The target is a bacterial family 2 glycosyl transferase, possibly a single domain of it.

Target sequence: MHLEKKIAVVIPAHNEEKLIGKVIETMPDYVDFIVVVDDQSQDQTVAIVQSLAISNKKIVCLEHEQNRGVGAAIATGYIWARDHQVDVTAVMAADFQMDPEDLPNILEPVCRVSVIIQKVIDCFEASHGE

Starting nanobody, numbered sequentially along the chain: QVQLQESGGGLVQAGGSLRLSCAASGSVSSSDLMGWYRQAPGKQREFVAISNSENTNYAGSVKGRFTISRDNAKNTVYLQMNSLEPEDTAVYYCNVYARKEHYWGQGTQVTVSA

Co-folded model of the target and the binder:
């Protein structure tokens, strides 16, 4: 929680076994939910997320039954965050393109607003597949 | 089924080193994750490290001090623990994640004296 706001980070993932663990482990403590949406990974992406989730109850792993693409994975995460009364939802790539420790610089202006119904911040860079 | 046998725990002074071992028997492949978790008295179990043939992840609190390694031929995972601190005192548990299930060892006590 940051400035009295519930924060979720949605991470769309497909074959991200190399970096997903690093993204999760560097997530700032004020993030309330780490929502990994797996879009039919064929590598160890899900296994790594589930292993980290044993001791980190902030981790939510949502698995698609079919590859539906990054847009659908993001939408799945937004729906989950809405249904769990999250105030601010950021979207973050699983490839460490943005360092999770930079989230405070992005989220602080949004969290200073006195009235937040639901806020989504897209941190995803278009240069890394879509 | 997977059965896990841990060893190498003990008492060490701060700044010292220990090496934990965990041998797995049963159906474990080189792509299955093996790792270490720990639980200090009065605290929840926390992640320490995981590894398979392609991936290694550490908790931030142990990164740079602990090294996980794996001998796939023996289905054995190791945890080299250097620069130990009193805060590392805990029961250390081996874990295997295979076929969407977690398998646990009985734990080995590590005690770091000031």
């Amino acid at each position: 929680m940051h400035l009295e706001k519930k924060i979720a980070v949605v991470i769309p993932a497909h074959n991200e076994e190399k970096l997903i663990g690093k993204v999760i482990e560097t997530m700032p403590d004020y993030v309330d939910f780490i929502v990994v949406v797996d879009d039919q990974s064929q590598d160890q992406t899900v296994a790594i997320v589930q292993s980290l989730a044993i001791s980190n109850k902030k981790i939510v792993c949502l698995e698609h039954e079919q590859n539906r693409g990054v847009g659908a994975a993001i939408a799945t995460g937004y729906i989950w965050a809405r249904d769990h009364q999250v105030d601010v939802t950021a979207v973050m790539a699983a490839d460490f393109q943005m360092d999770p420790e930079d989230l405070p610089n992005i989220l602080e202006p949004v969290c200073r607003v006195s009235v937040i119904i639901q806020k989504v911040i897209d941190c995803f860079e278009a240069s890394h597949g879509e | 089924q997977v059965q896990l046998q841990e060893s190498g725990g003990g008492l060490v002074q701060a700044g010292g080193s220990l090496r934990l071992s965990c041998a797995a028997s049963g159906s474990v492949s080189s792509s299955d994750l093996m790792g270490w978790y720990r639980q200090a008295p009065g605290k929840q179990r926390e992640f320490v490290a995981i590894s398979n043939s392609e991936n290694t992840n550490y908790a931030g609190s142990v990164k740079g001090r602990f090294t996980i390694s794996r001998d796939n031929a023996k289905n054995t995972v190791y945890l080299q623990m250097n620069s130990l601190e009193p805060e590392d005192t805990a029961v250390y548990y081996c874990n295997v994640y295979a076929r969407k299930e977690h398998y646990w060892g009985q734990g080995t006590q590590v005690t770091v004296s000031a």

Every structure and every effect on binding described here is predicted by computation, and none is measured.

The first variant carries the nanobody mutations Ser31→His in CDR1 and Ile50→His in CDR2. Ser31 makes a backbone hydrogen bond to target Gln44, and Ile50 rests against target Ile48 and Ser51. The pair is computed to be about neutral and is not kept. His31 only grazes Gln44, while His50 lies against target Ile48 and Leu52 and hydrogen-bonds to Ser51, as does the side chain of nanobody Tyr37. These gains may offset the bond lost at position 31.

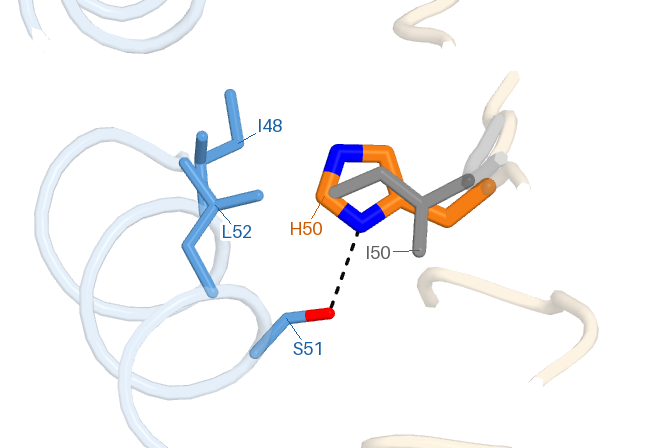
Ile50→His beside target Ile48, Ser51 and Leu52, with the old side chain gray, the new one orange and target residues blue. Here and below, any dashes link polar atoms that lie close in one sampled model; the description keeps to bonds found in a majority of the models.

Next, the starting design receives Tyr58→Val in CDR2 and His102→Arg in CDR3. Tyr58 brushes target Glu25, and His102 sits against target Ser51 and Ile54. This is expected to hurt, and the variant is dropped. No reliable binding mode emerges. A long, charged arginine may cover Ile54 less well than a compact ring, although the loss of Tyr58 could also matter.

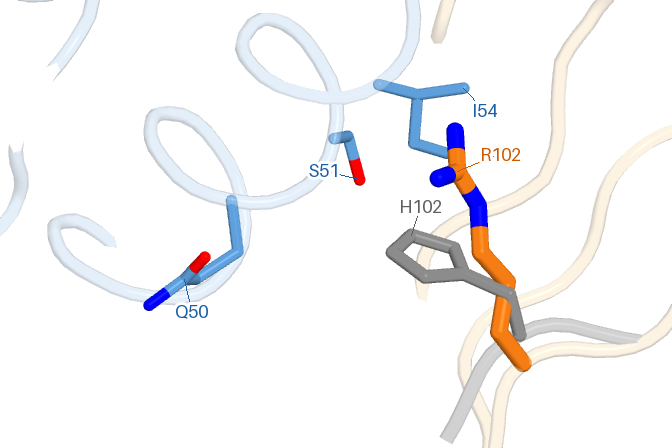
His102→Arg, overlaid on the earlier pose, with target Gln50, Ser51 and Ile54.

Ser31→Gly and Asn52→Leu both alter residues facing target Gln44, which Ser31 binds through a backbone hydrogen bond and CDR2 residue Asn52 scarcely reaches. The combination is computed to be unfavorable, so the starting design stays. The nanobody's placement becomes uncertain. Glycine may loosen CDR1, or leucine may suit the polar surroundings poorly.

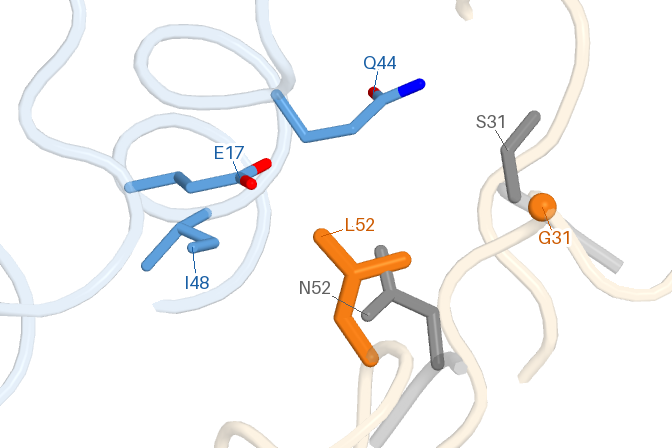
Asn52→Leu and Ser31→Gly near target Glu17, Gln44 and Ile48.

Another variant combines Ser31→Phe with Leu33→Val in CDR1. Besides the bond from Ser31 to target Gln44, this involves the packing of Leu33 against target Ala47 and Ile48. It is expected to help greatly and becomes the best design so far. Phe31 keeps the backbone bond, and Val33 touches only Ala47. Nanobody Ile50 now reaches target Leu52, Arg45 forms a backbone hydrogen bond to target Ser55, and Glu54 meets target Glu17. Nanobody Phe47 loses target Glu25, and Asn55 loses its side-chain contacts with Glu17. The smaller valine may let the nanobody settle closer to the target helix, but neither mutation is tested alone.

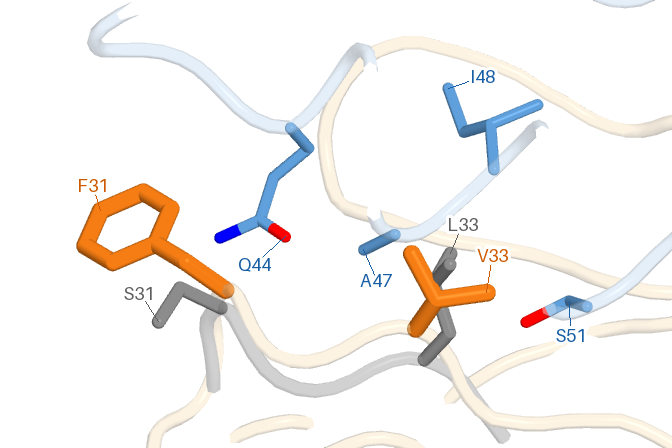
Leu33→Val and Ser31→Phe with target Gln44, Ala47, Ile48 and Ser51.

On this new background, Phe31→Asp and Val33→Pro replace the residues that bond to target Gln44 and touch target Ala47, respectively. They are expected to make little difference and are not carried forward. The nanobody adopts a different pose, with Pro33 against target Ile54 and Asp31 lacking a consistent partner. The result therefore says little about either residue in the previous pose.

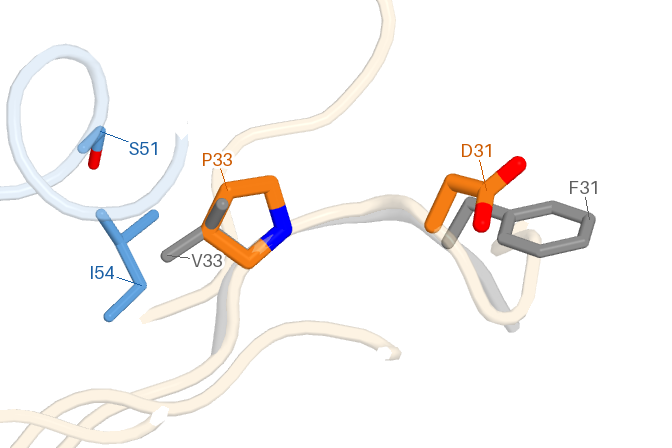
Val33→Pro and Phe31→Asp near target Ser51 and Ile54, with the old nanobody overlaid on the new pose.

Asn52→Gln lengthens a side chain that lightly touches target Glu17, Gln44 and Ile48, while Tyr97→Asp replaces a CDR3 ring lying on target Ala47 and Gln50. The variant is computed to be strongly unfavorable and is discarded. The complex has no dependable model. Aspartate probably cannot cover the same surface, and it would put a charge beside the methyl group of Ala47.

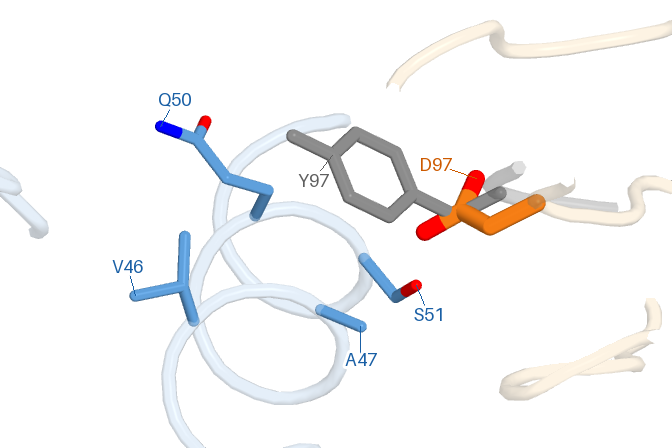
Tyr97→Asp, overlaid on the earlier pose, with target Val46, Ala47, Gln50 and Ser51.

Val33→Ile and Tyr97→His change two residues that touch target Ala47, with Tyr97 also covering Gln50. Together they are expected to hurt badly, and neither is kept. No well-defined pose is found. Histidine is smaller and more polar than tyrosine, which may weaken the packing, and the added methyl group of isoleucine may be awkward here.

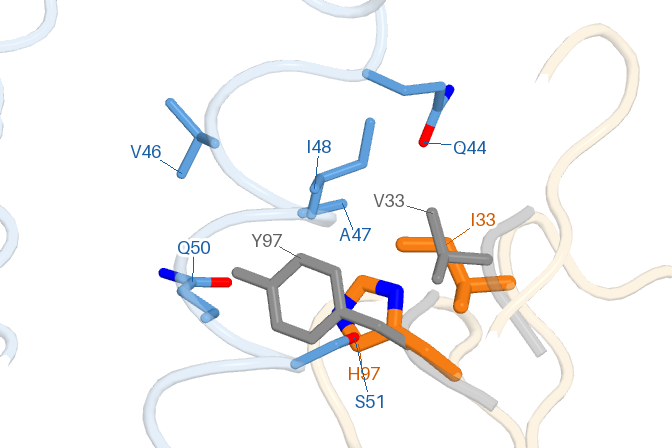
Val33→Ile and Tyr97→His facing target Gln44, Ala47, Ile48, Gln50 and Ser51.

Asp32→Tyr alters a CDR1 residue in marginal contact with target Gln44. Its partner, Ile50→Pro, alters one nestled against target Ile48, Ser51 and Leu52. The effect is computed to be highly unfavorable, leaving the best design so far unchanged. The binding mode is unresolved. Proline has a shorter reach and no backbone NH, so it could both uncover this hydrophobic patch and distort the nanobody strand.

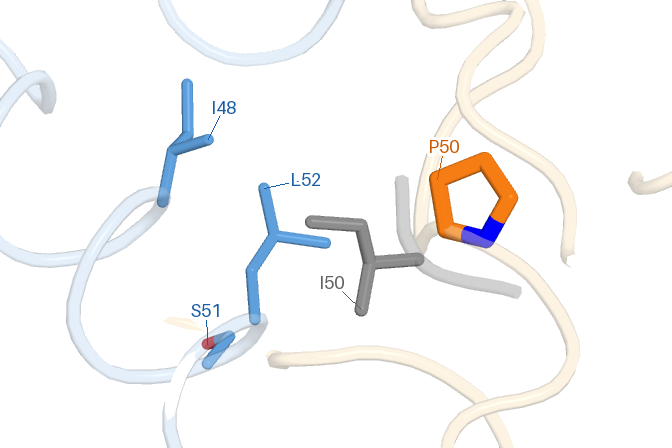
Ile50→Pro, overlaid on the earlier pose, with target Ile48, Ser51 and Leu52.

The next pair is Glu54→Lys in CDR2 and Tyr97→Ser. Nanobody Glu54 lies against the like-charged target Glu17, and Tyr97 covers target Ala47 and Gln50. These mutations are expected to hurt severely and are set aside. The nanobody cannot be placed with confidence. Since lysine should complement Glu17, the missing ring at position 97 is the likelier cause.

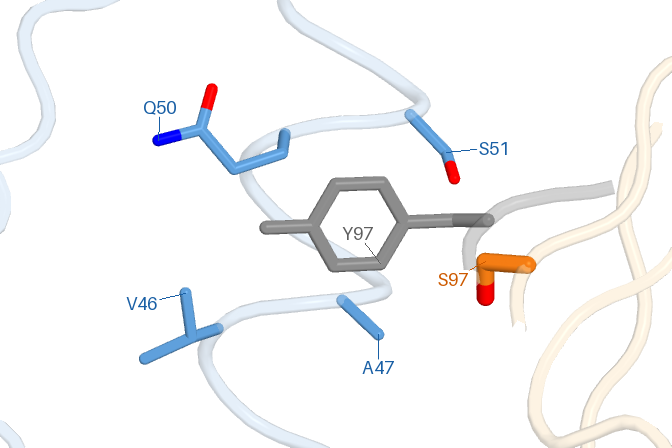
Tyr97→Ser, overlaid on the earlier pose, with target Val46, Ala47, Gln50 and Ser51.

Asn52→Gly removes a side chain that skims target Glu17, Gln44 and Ile48, and Tyr97→Phe takes the hydroxyl off the ring on target Ala47 and Gln50. The variant is computed to be roughly neutral and is not adopted. Phe97 retains the packing of tyrosine, suggesting that the ring matters more than the hydroxyl. Gly52 stays at the fringe of Gln44, to which nanobody Ser53 gains hydrogen bonding, while nanobody Asn55 loses a bond to the Glu17 backbone.

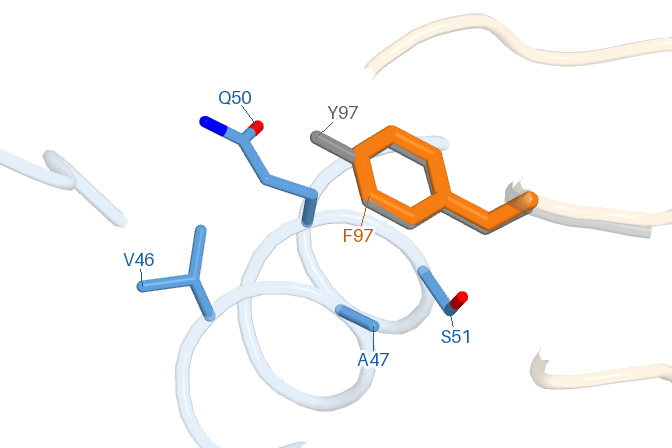
Tyr97→Phe with target Val46, Ala47, Gln50 and Ser51.

Ile50→Leu and Tyr97→Leu place leucine on two parts of the target helix, where Ile50 contacts Ile48, Ser51 and Leu52, and Tyr97 contacts Ala47 and Gln50. This is expected to hurt a great deal, and the variant is dropped. No convincing pose results. Both positions remain hydrophobic, so shape probably matters: leucine lacks both the β-branch of isoleucine and the flat face of tyrosine.

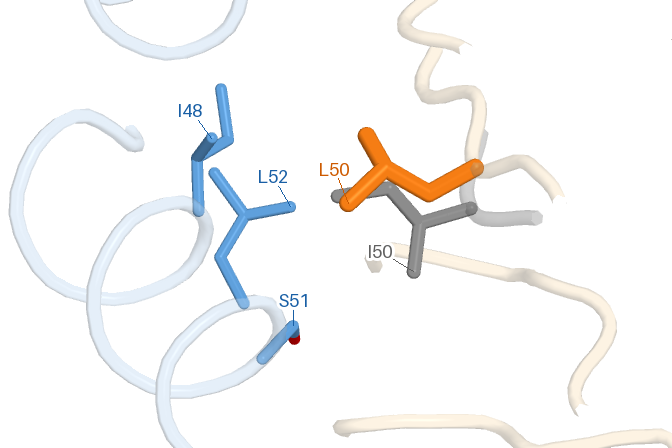
Ile50→Leu with target Ile48, Ser51 and Leu52.

Glu54→Arg and Thr56→Ser both fall in CDR2, where Glu54 sits close to the acidic target Glu17 and Thr56 has no lasting target contact. The pair is computed to be favorable and becomes the best design so far. Arg54 lies along Glu17 and forms a salt bridge with it, while Ser56 still has no regular partner. Turning repulsion into attraction is the likely explanation, although an indirect contribution from Ser56 is possible.

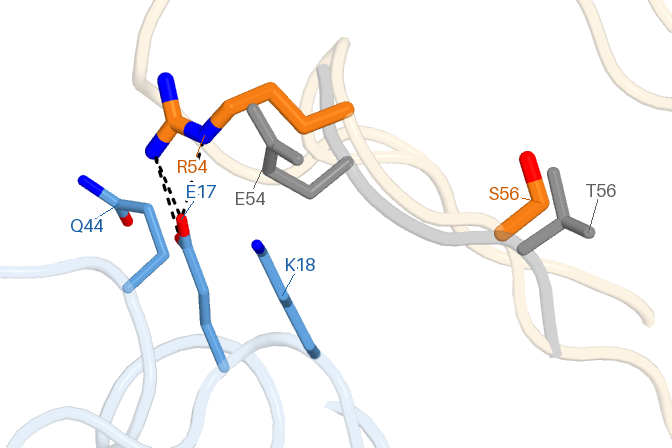
Glu54→Arg and Thr56→Ser near target Glu17, Lys18 and Gln44.

From that design, Arg54→Glu replaces the salt-bridge partner of target Glu17, and His102→Tyr enlarges the ring touching target Ile54. The variant is expected to hurt heavily and is not kept. Its pose is indeterminate. Glutamate cannot form the bridge, but earlier designs dock well with nanobody Glu54, so the bulk of Tyr102 probably contributes too.

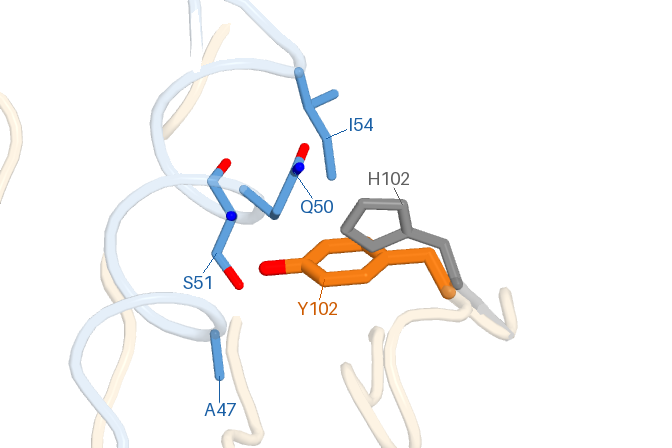
His102→Tyr, overlaid on the earlier pose, with target Ala47, Gln50, Ser51 and Ile54.

Phe31→Asp is now paired with Arg99→Asn in CDR3. Phe31 makes a backbone hydrogen bond to target Gln44, and Arg99 has no persistent target contact. The mutations are expected to help, and both enter the best design so far. Asp31 keeps the backbone bond and adds side-chain hydrogen bonding to Gln44, plausibly because a carboxylate complements the glutamine amide. Nanobody Val33 also reaches Gln44, and His102 bonds to the backbone of target Gln50. Asn99 makes no stable contact, though it may influence its loop.

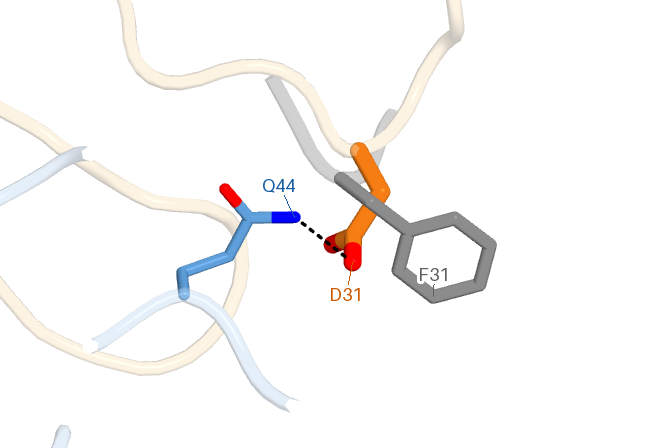
Phe31→Asp beside target Gln44.

Asp31→Leu changes the residue hydrogen-bonded to target Gln44, and Ile50→Arg changes the one set against target Ile48, Ser51 and Leu52. Computed to be very unfavorable, the variant is discarded. It yields no trustworthy complex. Leucine gives up the side-chain bond, but the nonpolar Phe31 is tolerated, so a long, charged arginine on the hydrophobic patch seems the greater problem.

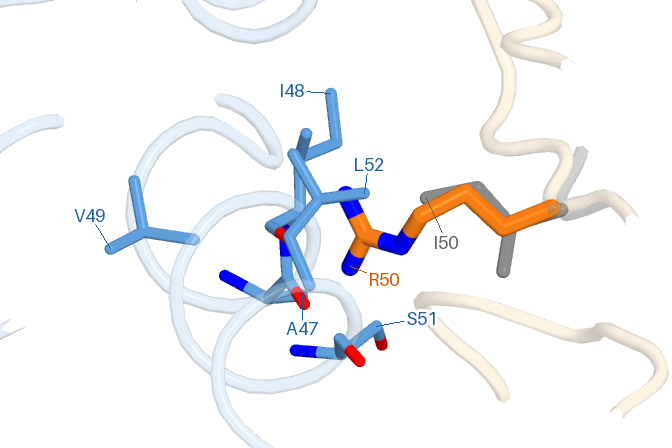
Ile50→Arg, overlaid on the earlier pose, with target Ala47, Ile48, Val49, Ser51 and Leu52.

Val33→Arg and Asn52→Phe both add bulk. Val33 touches target Gln44 and Ala47, while Asn52 by now hydrogen-bonds to target Glu17 and leans on Gln44. The pair is expected to hurt substantially and is not retained. The docking is again uncertain, perhaps because the larger side chains crowd the helix and phenylalanine cannot keep the bond to Glu17.

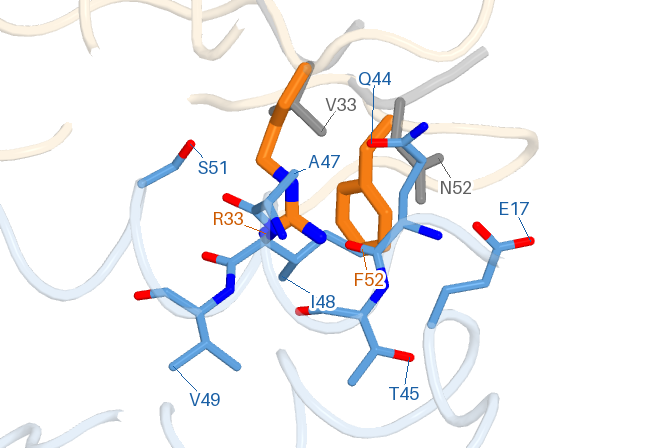
Val33→Arg and Asn52→Phe, overlaid on the earlier pose, near target Glu17, Gln44, Ala47, Ile48 and Ser51.

The best design overall carries Ser31→Asp, Leu33→Val, Glu54→Arg, Thr56→Ser and Arg99→Asn. It is computed to be far more favorable than the starting nanobody, with a confidently modelled interface.

Final sequence: QVQLQESGGGLVQAGGSLRLSCAASGSVSSDDVMGWYRQAPGKQREFVAISNSRNSNYAGSVKGRFTISRDNAKNTVYLQMNSLEPEDTAVYYCNVYANKEHYWGQGTQVTVSA

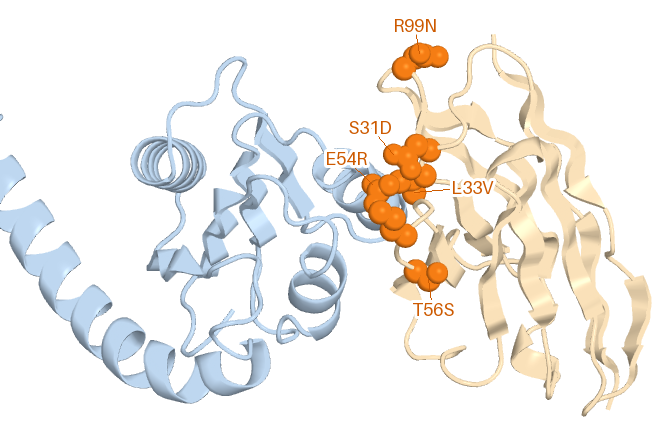
The final complex, with the target pale blue, the nanobody pale orange and side chains that differ from the start as orange spheres.

The predictions favor a binder that fits closely along the target helix from Ala47 to Ser55 and offers polar partners to the nearby loop residues Gln44 and Glu17. On the helix, they favor a small valine at nanobody position 33, isoleucine at 50 (histidine appears tolerated), a tyrosine or phenylalanine ring at 97 and histidine at 102. The nanobody framework completes the contact: Tyr37 and Trp104 cover target Ile54, Phe47 meets target Leu52, and Arg45 and Phe47 make backbone hydrogen bonds to target Ser55. At the loops, the preferred nanobody residues are Asp31 for Gln44, and Asn52 and Arg54 for Glu17.

Because mutations come in pairs, the evidence against any single residue is indirect. The predictions nonetheless argue against leucine, proline or arginine at position 50, loss of the six-membered ring at 97, arginine or isoleucine at 33, larger side chains at 52 or 102, and an acidic residue facing target Glu17.